Engineer: The target is a RelE/ParE family toxin of a type II toxin-antitoxin system, from a Deltaproteobacteria bacterium. Its sequence is: MKITLTEAFQRDAKTLAAPEQAALLEVLLKIPASLKDLHRHQGLGLRKIHASGVFEARVGLGLRIVFGYRENEIFLHRVGTHEDVRRYLKSL

The starting binder is a nanobody, numbered sequentially along its chain: QVQLQESGGGLVQPGGSLRLSCAASGFTSNLQIMRWYRQAPGEEREFVAFIIELLGIANYADSVKGRFTISRDNGKNTLYLQMNSLKPEDTAVYFCVAKQPLEPESWGQGTQVTVSS

Structure prediction before any mutation:
């Protein structure tokens, strides 16, 4: 499975505190399995949030990750608070 | 299957430097979490450092911050640990560890680092 990211996602990830970065890593490792078998959501709260194929998952207690998934590729868009994600979705 | 081979261990005096290498092959994802762990005799394995090059993230155990640097070589699947200002407490077998999605952790065989006067 290939993972692609934007400079925006890189900036988001780098601004996170160390515990939040650790939580992000845990989630990134779990997303591919959860996409292949929905019974393995592993507490991620994974759901499709936009008709264009955009998905959301939980990262720790206060963060969300937004990504696209198609043809066995994952496209990381943003990671941030619920408000950050809501703002991103409005800009689509 | 990911295969890992460490090298670069040896005997060094306190205050000295050493660079460990880990040759890696068999990755199936571009998300690769690479770590160094170490184990001294009679002790549990201890986290040293990790790097996720895809995200531009590296982190270190408090005991090695400012002295050790984890890195990867451009164009090669080689992981490095630059160890400076070495102390007797750094004496251990150092392990390279790789994790990617959908696969179990892979461990190298380890390389001995001995810091002694």
């Amino acid at each position: 499975m290939k993972i692609t990211l934007t400079e925006a996602f890189q900036r988001d990830a780098k601004t996170l505190a160390a515990p939040e970065q650790a939580a992000l890593l845990e989630v990134l490792l779990k997303i591919p399995a959860s996409l292949k078998d929905l019974h393995r959501h592993q507490g991620l709260g994974l759901r499709k949030i936009h008709a264009s194929g955009v998905f959301e998952a939980r990262v720790g207690l206060g963060l969300r990750i937004v990504f696209g998934y198609r043809e066995n590729e994952i496209f990381l868009h943003r990671v941030g608070t619920h408000e950050d994600v809501r703002r991103y979705l409005k800009s689509l | 299957q990911v295969q890992l081979q460490e090298s670069g261990g040896g005997l060094v005096q306190p205050g000295g430097s050493l660079r460990l290498s880990c040759a890696a092959s068999g990755f199936t994802s571009n998300l690769q979490i690479m770590r160094w762990y170490r184990q001294a005799p009679g002790e549990e394995r201890e986290f040293v450092a990790f790097i996720i090059e895809l995200l531009g993230i590296a982190n270190y155990a408090d005991s090695v911050k400012g002295r050790f640097t984890i890195s990867r070589d451009n164009g090669k699947n080689t992981l490095y640990l630059q160890m400076n200002s070495l102390k007797p407490e750094d004496t251990a077998v150092y392990f390279c560890v790789a994790k990617q999605p959908l696969e179990p952790e892979s461990w190298g065989q380890g390389t001995q680092v001995t810091v002694s006067s």

Where does it sit?

Analyst: Its three binding loops, CDR1 to CDR3, cover a largely hydrophobic site, including the target's strand residues I3 and L5 and helical residues L25, L28, L29 and P32. The structures, and whether binding rises or falls, are computed predictions that no measurement confirms. Each round starts from the best design so far, the template, and changes carry forward only if they improve on it.

Engineer: The first round changes S to M at position 29 in CDR1. The serine hydrogen bonds to the backbone of target M1.

Analyst: Predicted binding is essentially unchanged, so serine stays. Methionine rests against target M1 and I3, and binder I57 gains contact with target A13. The added packing may just offset the lost hydrogen bond.

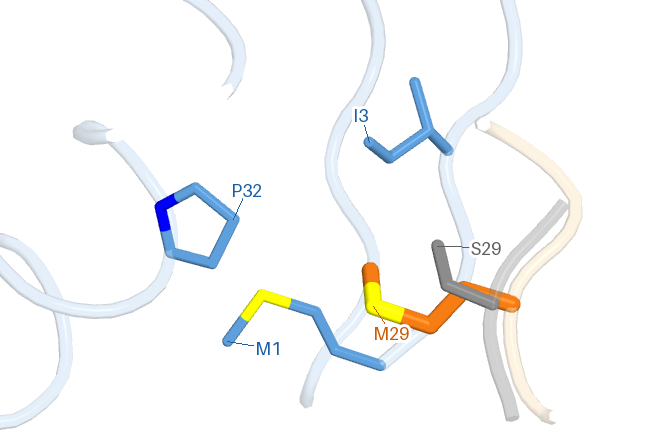
S to M at position 29, with the old side chain gray, the new one orange and target M1, I3 and P32 blue. In every panel, a dashed line is a polar contact in that particular model; a bond that most other predictions lack is treated as absent in the text.

Engineer: What about F to W at position 50 in CDR2? The phenylalanine has no consistent target contact.

Analyst: Predicted affinity is higher, and W50 enters the template. It meets target Q21, A22 and L25, so the larger ring probably spans a gap to the helix that phenylalanine leaves open.

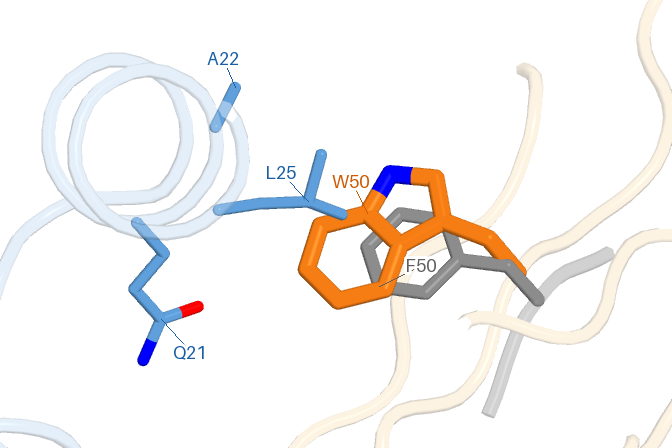
F to W at position 50, beside target Q21, A22 and L25.

Engineer: In CDR3, take L to Y at position 102. The leucine lies against target P32, A33 and K36.

Analyst: Computed binding goes down. Tyrosine keeps those neighbors and adds a hydrogen bond to the backbone of P32, so the contacts don't explain the decline.

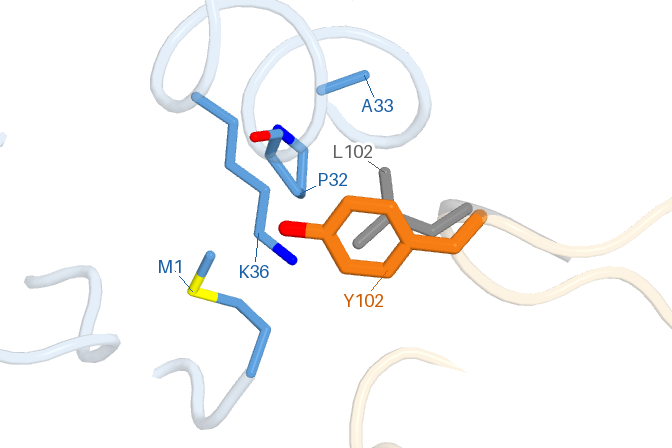
L to Y at position 102, with target M1, P32, A33 and K36.

Engineer: And N to V at position 30 in CDR1? The asparagine touches target I3 and hydrogen bonds to its backbone.

Analyst: Predicted binding is much weaker. Valine only grazes I3, and its side chain cannot hydrogen bond. Losing that link to the strand appears costly in this template.

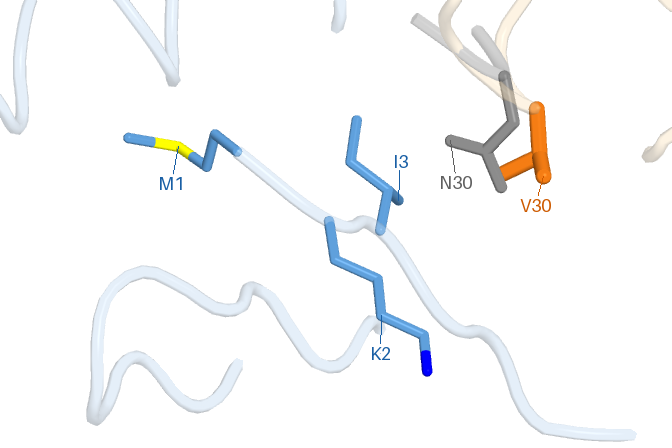
N to V at position 30, near target M1, K2 and I3.

Engineer: Suppose N to V at position 30 comes with K to Q at position 99, where the CDR3 lysine contacts target L29.

Analyst: Predicted affinity is about level with the template, which stays as it is. Valine still only brushes target I3, and glutamine touches L29, while binder P101 loses that contact. Compared with the previous round, glutamine seems to compensate for valine, though the contacts don't show how.

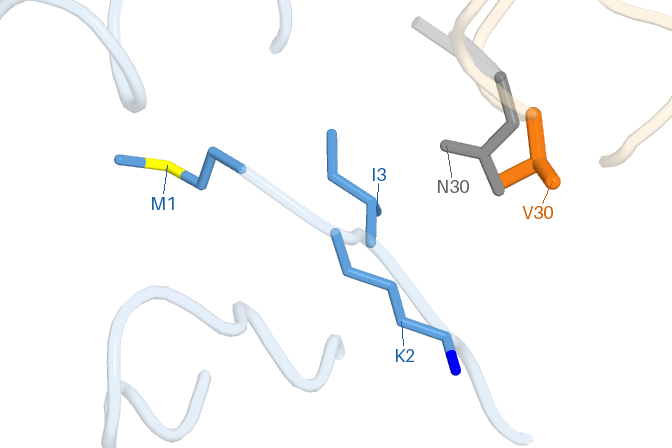
N to V at position 30 in the paired change, with target M1, K2 and I3.

Engineer: This round combines L to W at position 31 and I to L at position 33, both in CDR1. Binder L31 touches target I3 and L28, while I33 touches target L25 and L29.

Analyst: The pair reduces predicted binding. Tryptophan adds target L29, but the new leucine keeps only L25. Binder N30 trades packing against target I3 for K2, and P101 loses target L29. The reshaped loop may disturb its neighbors, but neither change can be singled out.

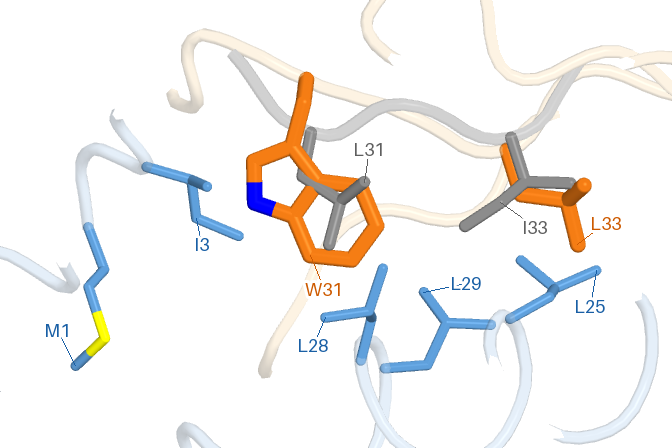
L to W at position 31 and I to L at position 33, with target M1, I3, L25, L28 and L29.

Engineer: What does P to A at position 101 do? This CDR3 proline sits against target L29 and P32.

Analyst: It lowers predicted affinity. Alanine retains both contacts, but binder I33 loses target L29. Proline's ring restricts the backbone and may hold the loop in a shape that suits this site.

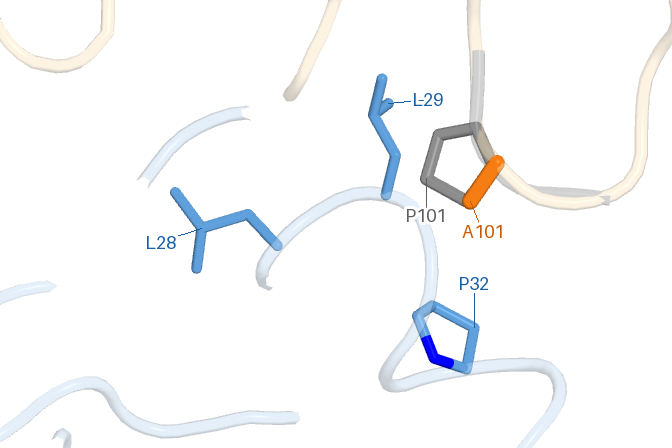
P to A at position 101, beside target L28, L29 and P32.

Engineer: Next are L to M at position 54 in CDR2 and K to Q at position 99. The leucine contacts target I3 and L5, and the lysine target L29.

Analyst: Predicted binding is improved, and both changes carry forward. Methionine keeps L5, leaves I3 and gains a backbone hydrogen bond with target Q10, while glutamine stays against L29. The new bond could help, as could removing a charge beside a hydrophobic residue, but this round doesn't separate them.

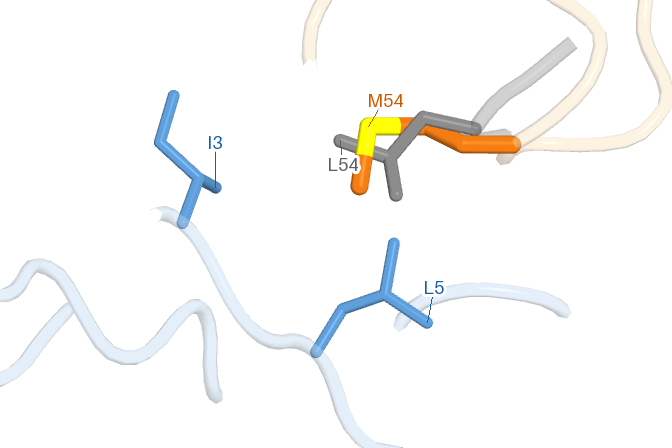
L to M at position 54, with target I3 and L5.

Engineer: How does P to A at position 101 fare on this template? The proline still contacts target L29 and P32.

Analyst: Computed binding goes down sharply. Alanine now reaches only P32, which supports the idea that proline supplies both shape and packing.

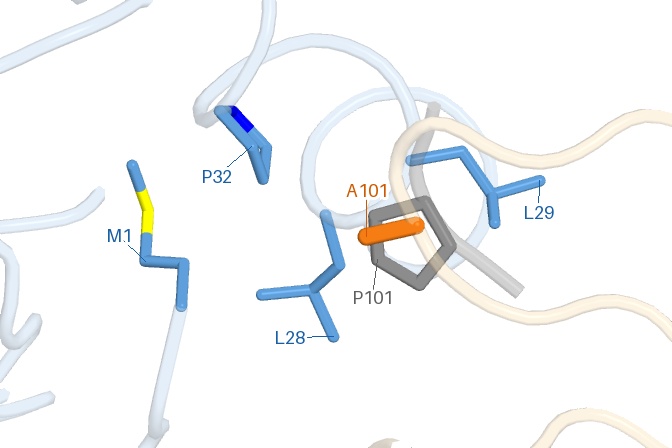
P to A at position 101, near target M1, L28, L29 and P32.

Engineer: Consider L to F at position 55 in CDR2, where the leucine touches target F9.

Analyst: Predicted binding is weaker. Phenylalanine reaches target L5, F9, L28 and L76, but binder L31 loses its contact with L28. The ring may gain its place at a neighbor's expense.

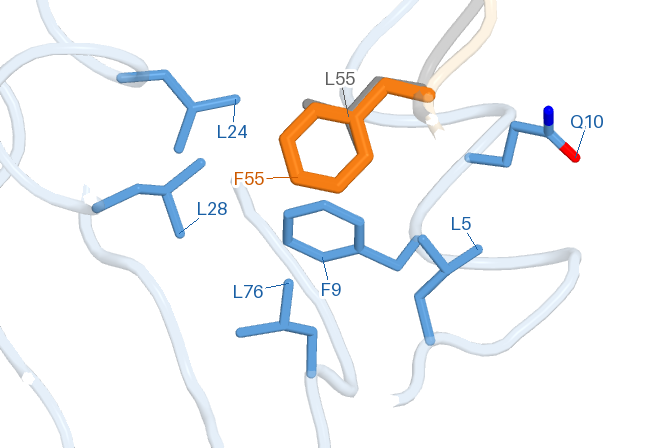
L to F at position 55, among target L5, F9, Q10, L24, L28 and L76.

Engineer: What about P to F at position 101, replacing the proline against target L29 and P32?

Analyst: Predicted affinity is far lower. Phenylalanine keeps both and adds target I3 and L28, while binder N30 and L31 lose their respective packing against those residues. With both smaller and larger replacements faring poorly, proline's particular geometry probably matters.

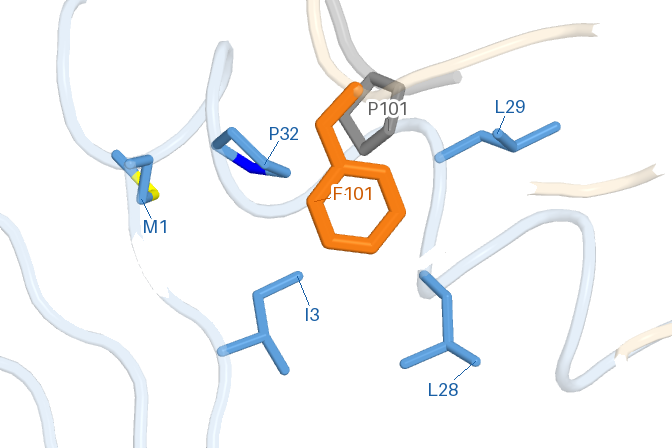
P to F at position 101, with target M1, I3, L28, L29 and P32.

Engineer: Now pair N to I at position 30 with P to E at position 101. The asparagine bonds to the backbone of target I3, and the proline meets target L29 and P32.

Analyst: Predicted binding is greatly reduced. The variant cannot be placed reliably on the target, so its contacts are unknown. A charge beside hydrophobic residues could be costly, as could the lost hydrogen bond, but the effects are inseparable here.

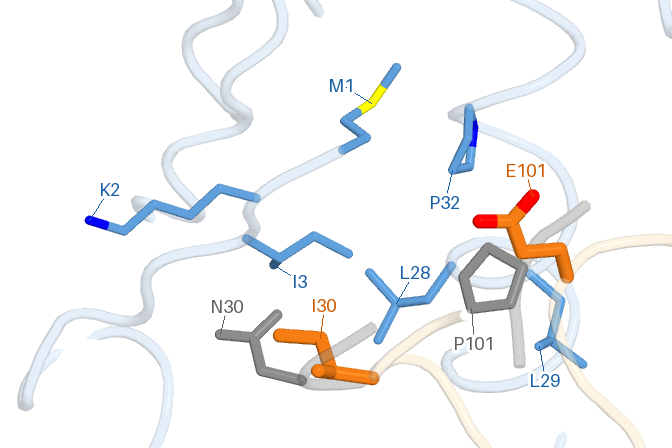
P to E at position 101 and N to I at position 30, with target M1, K2, I3, L28, L29 and P32.

Engineer: Another round has R to F at position 35 in CDR1 and I to W at position 57 in CDR2. The arginine skims target L25 and E26, and the isoleucine contacts target K14 and Q21.

Analyst: Computed binding falls steeply. Phenylalanine makes no lasting contact, while tryptophan meets target A13, Q21 and L24. Target Q21 loses its packing with binder W50 and its hydrogen bond with binder N59, and the backbone bond between binder M54 and target Q10 disappears. Together, the changes seem to unsettle CDR2.

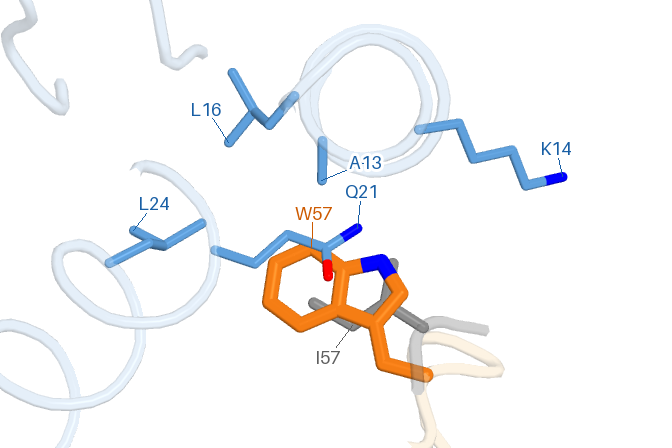
I to W at position 57, with target A13, K14, L16, Q21 and L24.

Engineer: What of N to V at position 30 with M to I at position 54? The asparagine still bonds to target I3, and the methionine touches target L5, with a backbone bond to Q10.

Analyst: Predicted binding is stronger, and the template takes both. Valine hardly reaches I3, while isoleucine preserves the L5 contact and Q10 bond. Binder L55 gains target Q10 and A13, and binder I57 also gains A13. Better CDR2 packing may outweigh the lost asparagine bond, and Q99, now present, may again cushion that loss. Neither change earns the credit alone.

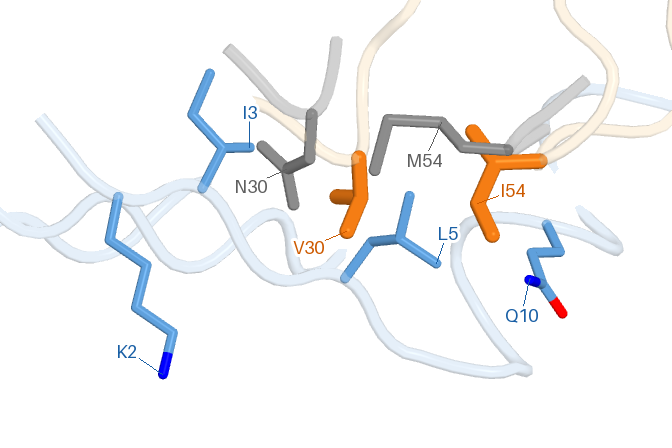
M to I at position 54 and N to V at position 30, with target K2, I3, L5 and Q10.

Engineer: And R to P at position 35? The arginine now lightly brushes target L25 and L29.

Analyst: There is a large drop in predicted affinity. Proline has no stable target contact, binder L31 loses target I3, and binder I54 loses its bond with target Q10. Lacking a backbone NH, proline may distort the structure supporting the loops.

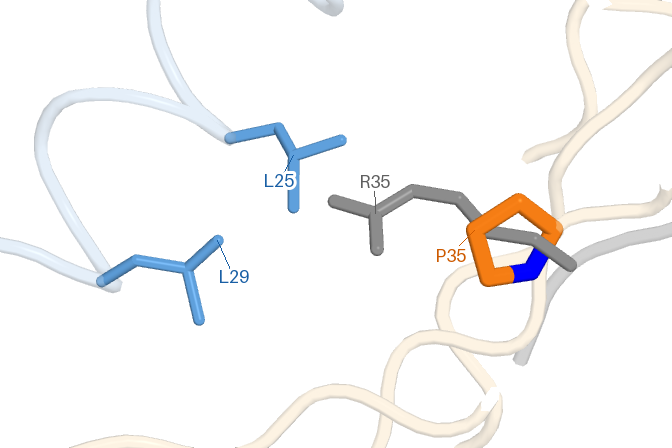
R to P at position 35, near target L25 and L29.

Engineer: Take E to I at position 53 in CDR2. The glutamate has no persistent contact with the target.

Analyst: Computed binding goes up, so I53 joins the template. It makes no persistent contact either. Binder L55 gains target L5 and loses F9, and binder I54 loses its bond with target Q10. These contacts don't readily explain the gain, which might come indirectly from loop shape or the removed charge.

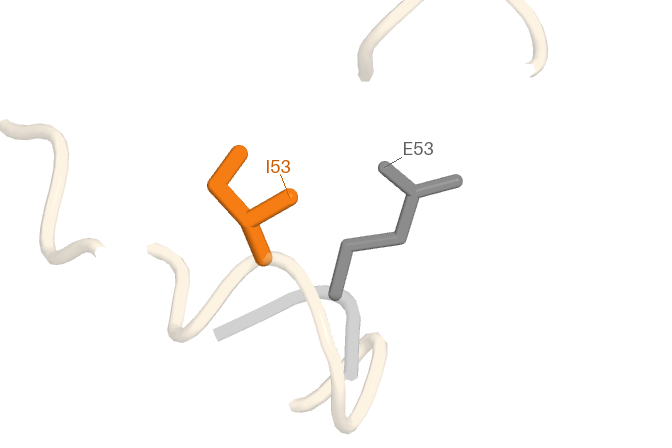
E to I at position 53, with no target residue close enough to draw.

Engineer: What happens with I to Q at position 52? This CDR2 isoleucine rests on target L25.

Analyst: Predicted binding is far weaker, and no dependable arrangement of the complex emerges. A polar amide is probably a poor partner for the hydrophobic L25.

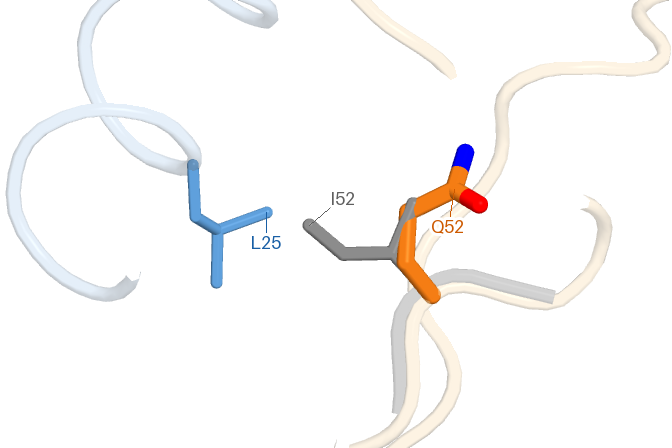
I to Q at position 52, overlaid on the template's pose beside target L25.

Engineer: And I to T at position 57, where the isoleucine contacts target A13, K14 and Q21?

Analyst: Predicted affinity is much lower. Threonine only grazes Q21, and binder L31, W50 and L55 lose target I3, L25 and L5, respectively. The smaller, more polar side chain may leave this edge unsupported and loosen the wider interface.

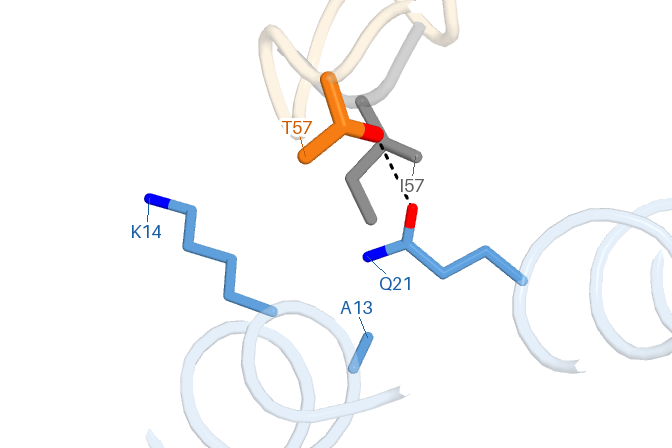
I to T at position 57, with target A13, K14 and Q21.

Engineer: Which design is best overall?

Analyst: The one carrying V30, W50, I53, I54 and Q99. Its predicted binding is far stronger than the starting design's, and its interface is modelled with confidence. Its sequence is: QVQLQESGGGLVQPGGSLRLSCAASGFTSVLQIMRWYRQAPGEEREFVAWIIIILGIANYADSVKGRFTISRDNGKNTLYLQMNSLKPEDTAVYFCVAQQPLEPESWGQGTQVTVSS

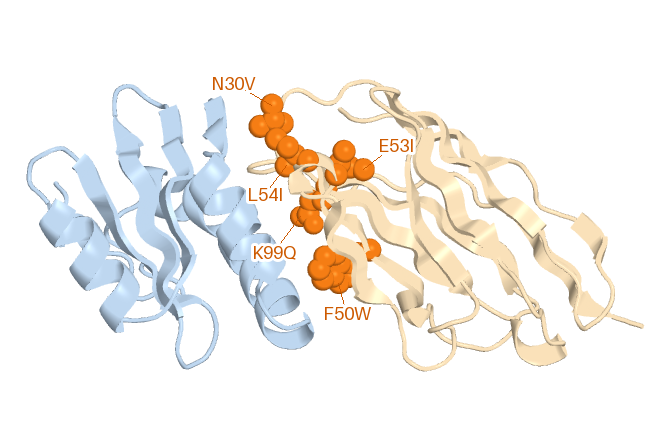
The whole final complex, with the target pale blue, the binder pale orange and side chains that differ from the start as orange spheres.

Engineer: So what does this target want from a binder?

Analyst: The predictions favor a closely fitted hydrophobic surface. Binder L31 covers target I3 and L28, I33 and I52 meet target L25, and the large aromatic W50 reaches target Q21, A22 and L25. Aliphatic side chains at binder positions 54, 55 and 57 cover target L5, Q10, A13, K14 and Q21. In CDR3, proline at 101 and leucine at 102 suit the surface around target P32.

They also favor isoleucine over glutamate at 53, despite its lack of steady contact. Neutral Q99 and V30 are supported only in combination with other changes, and valine alone is costly while lysine occupies 99.

The predictions argue against polar replacements at 52 and 57, proline at 35, replacing the proline at 101, and the aromatic replacements tried at 55 and 102. Extra bulk appears useful where it fills a gap, but touching more of the target does not ensure higher predicted affinity, especially when neighboring residues lose their own contacts.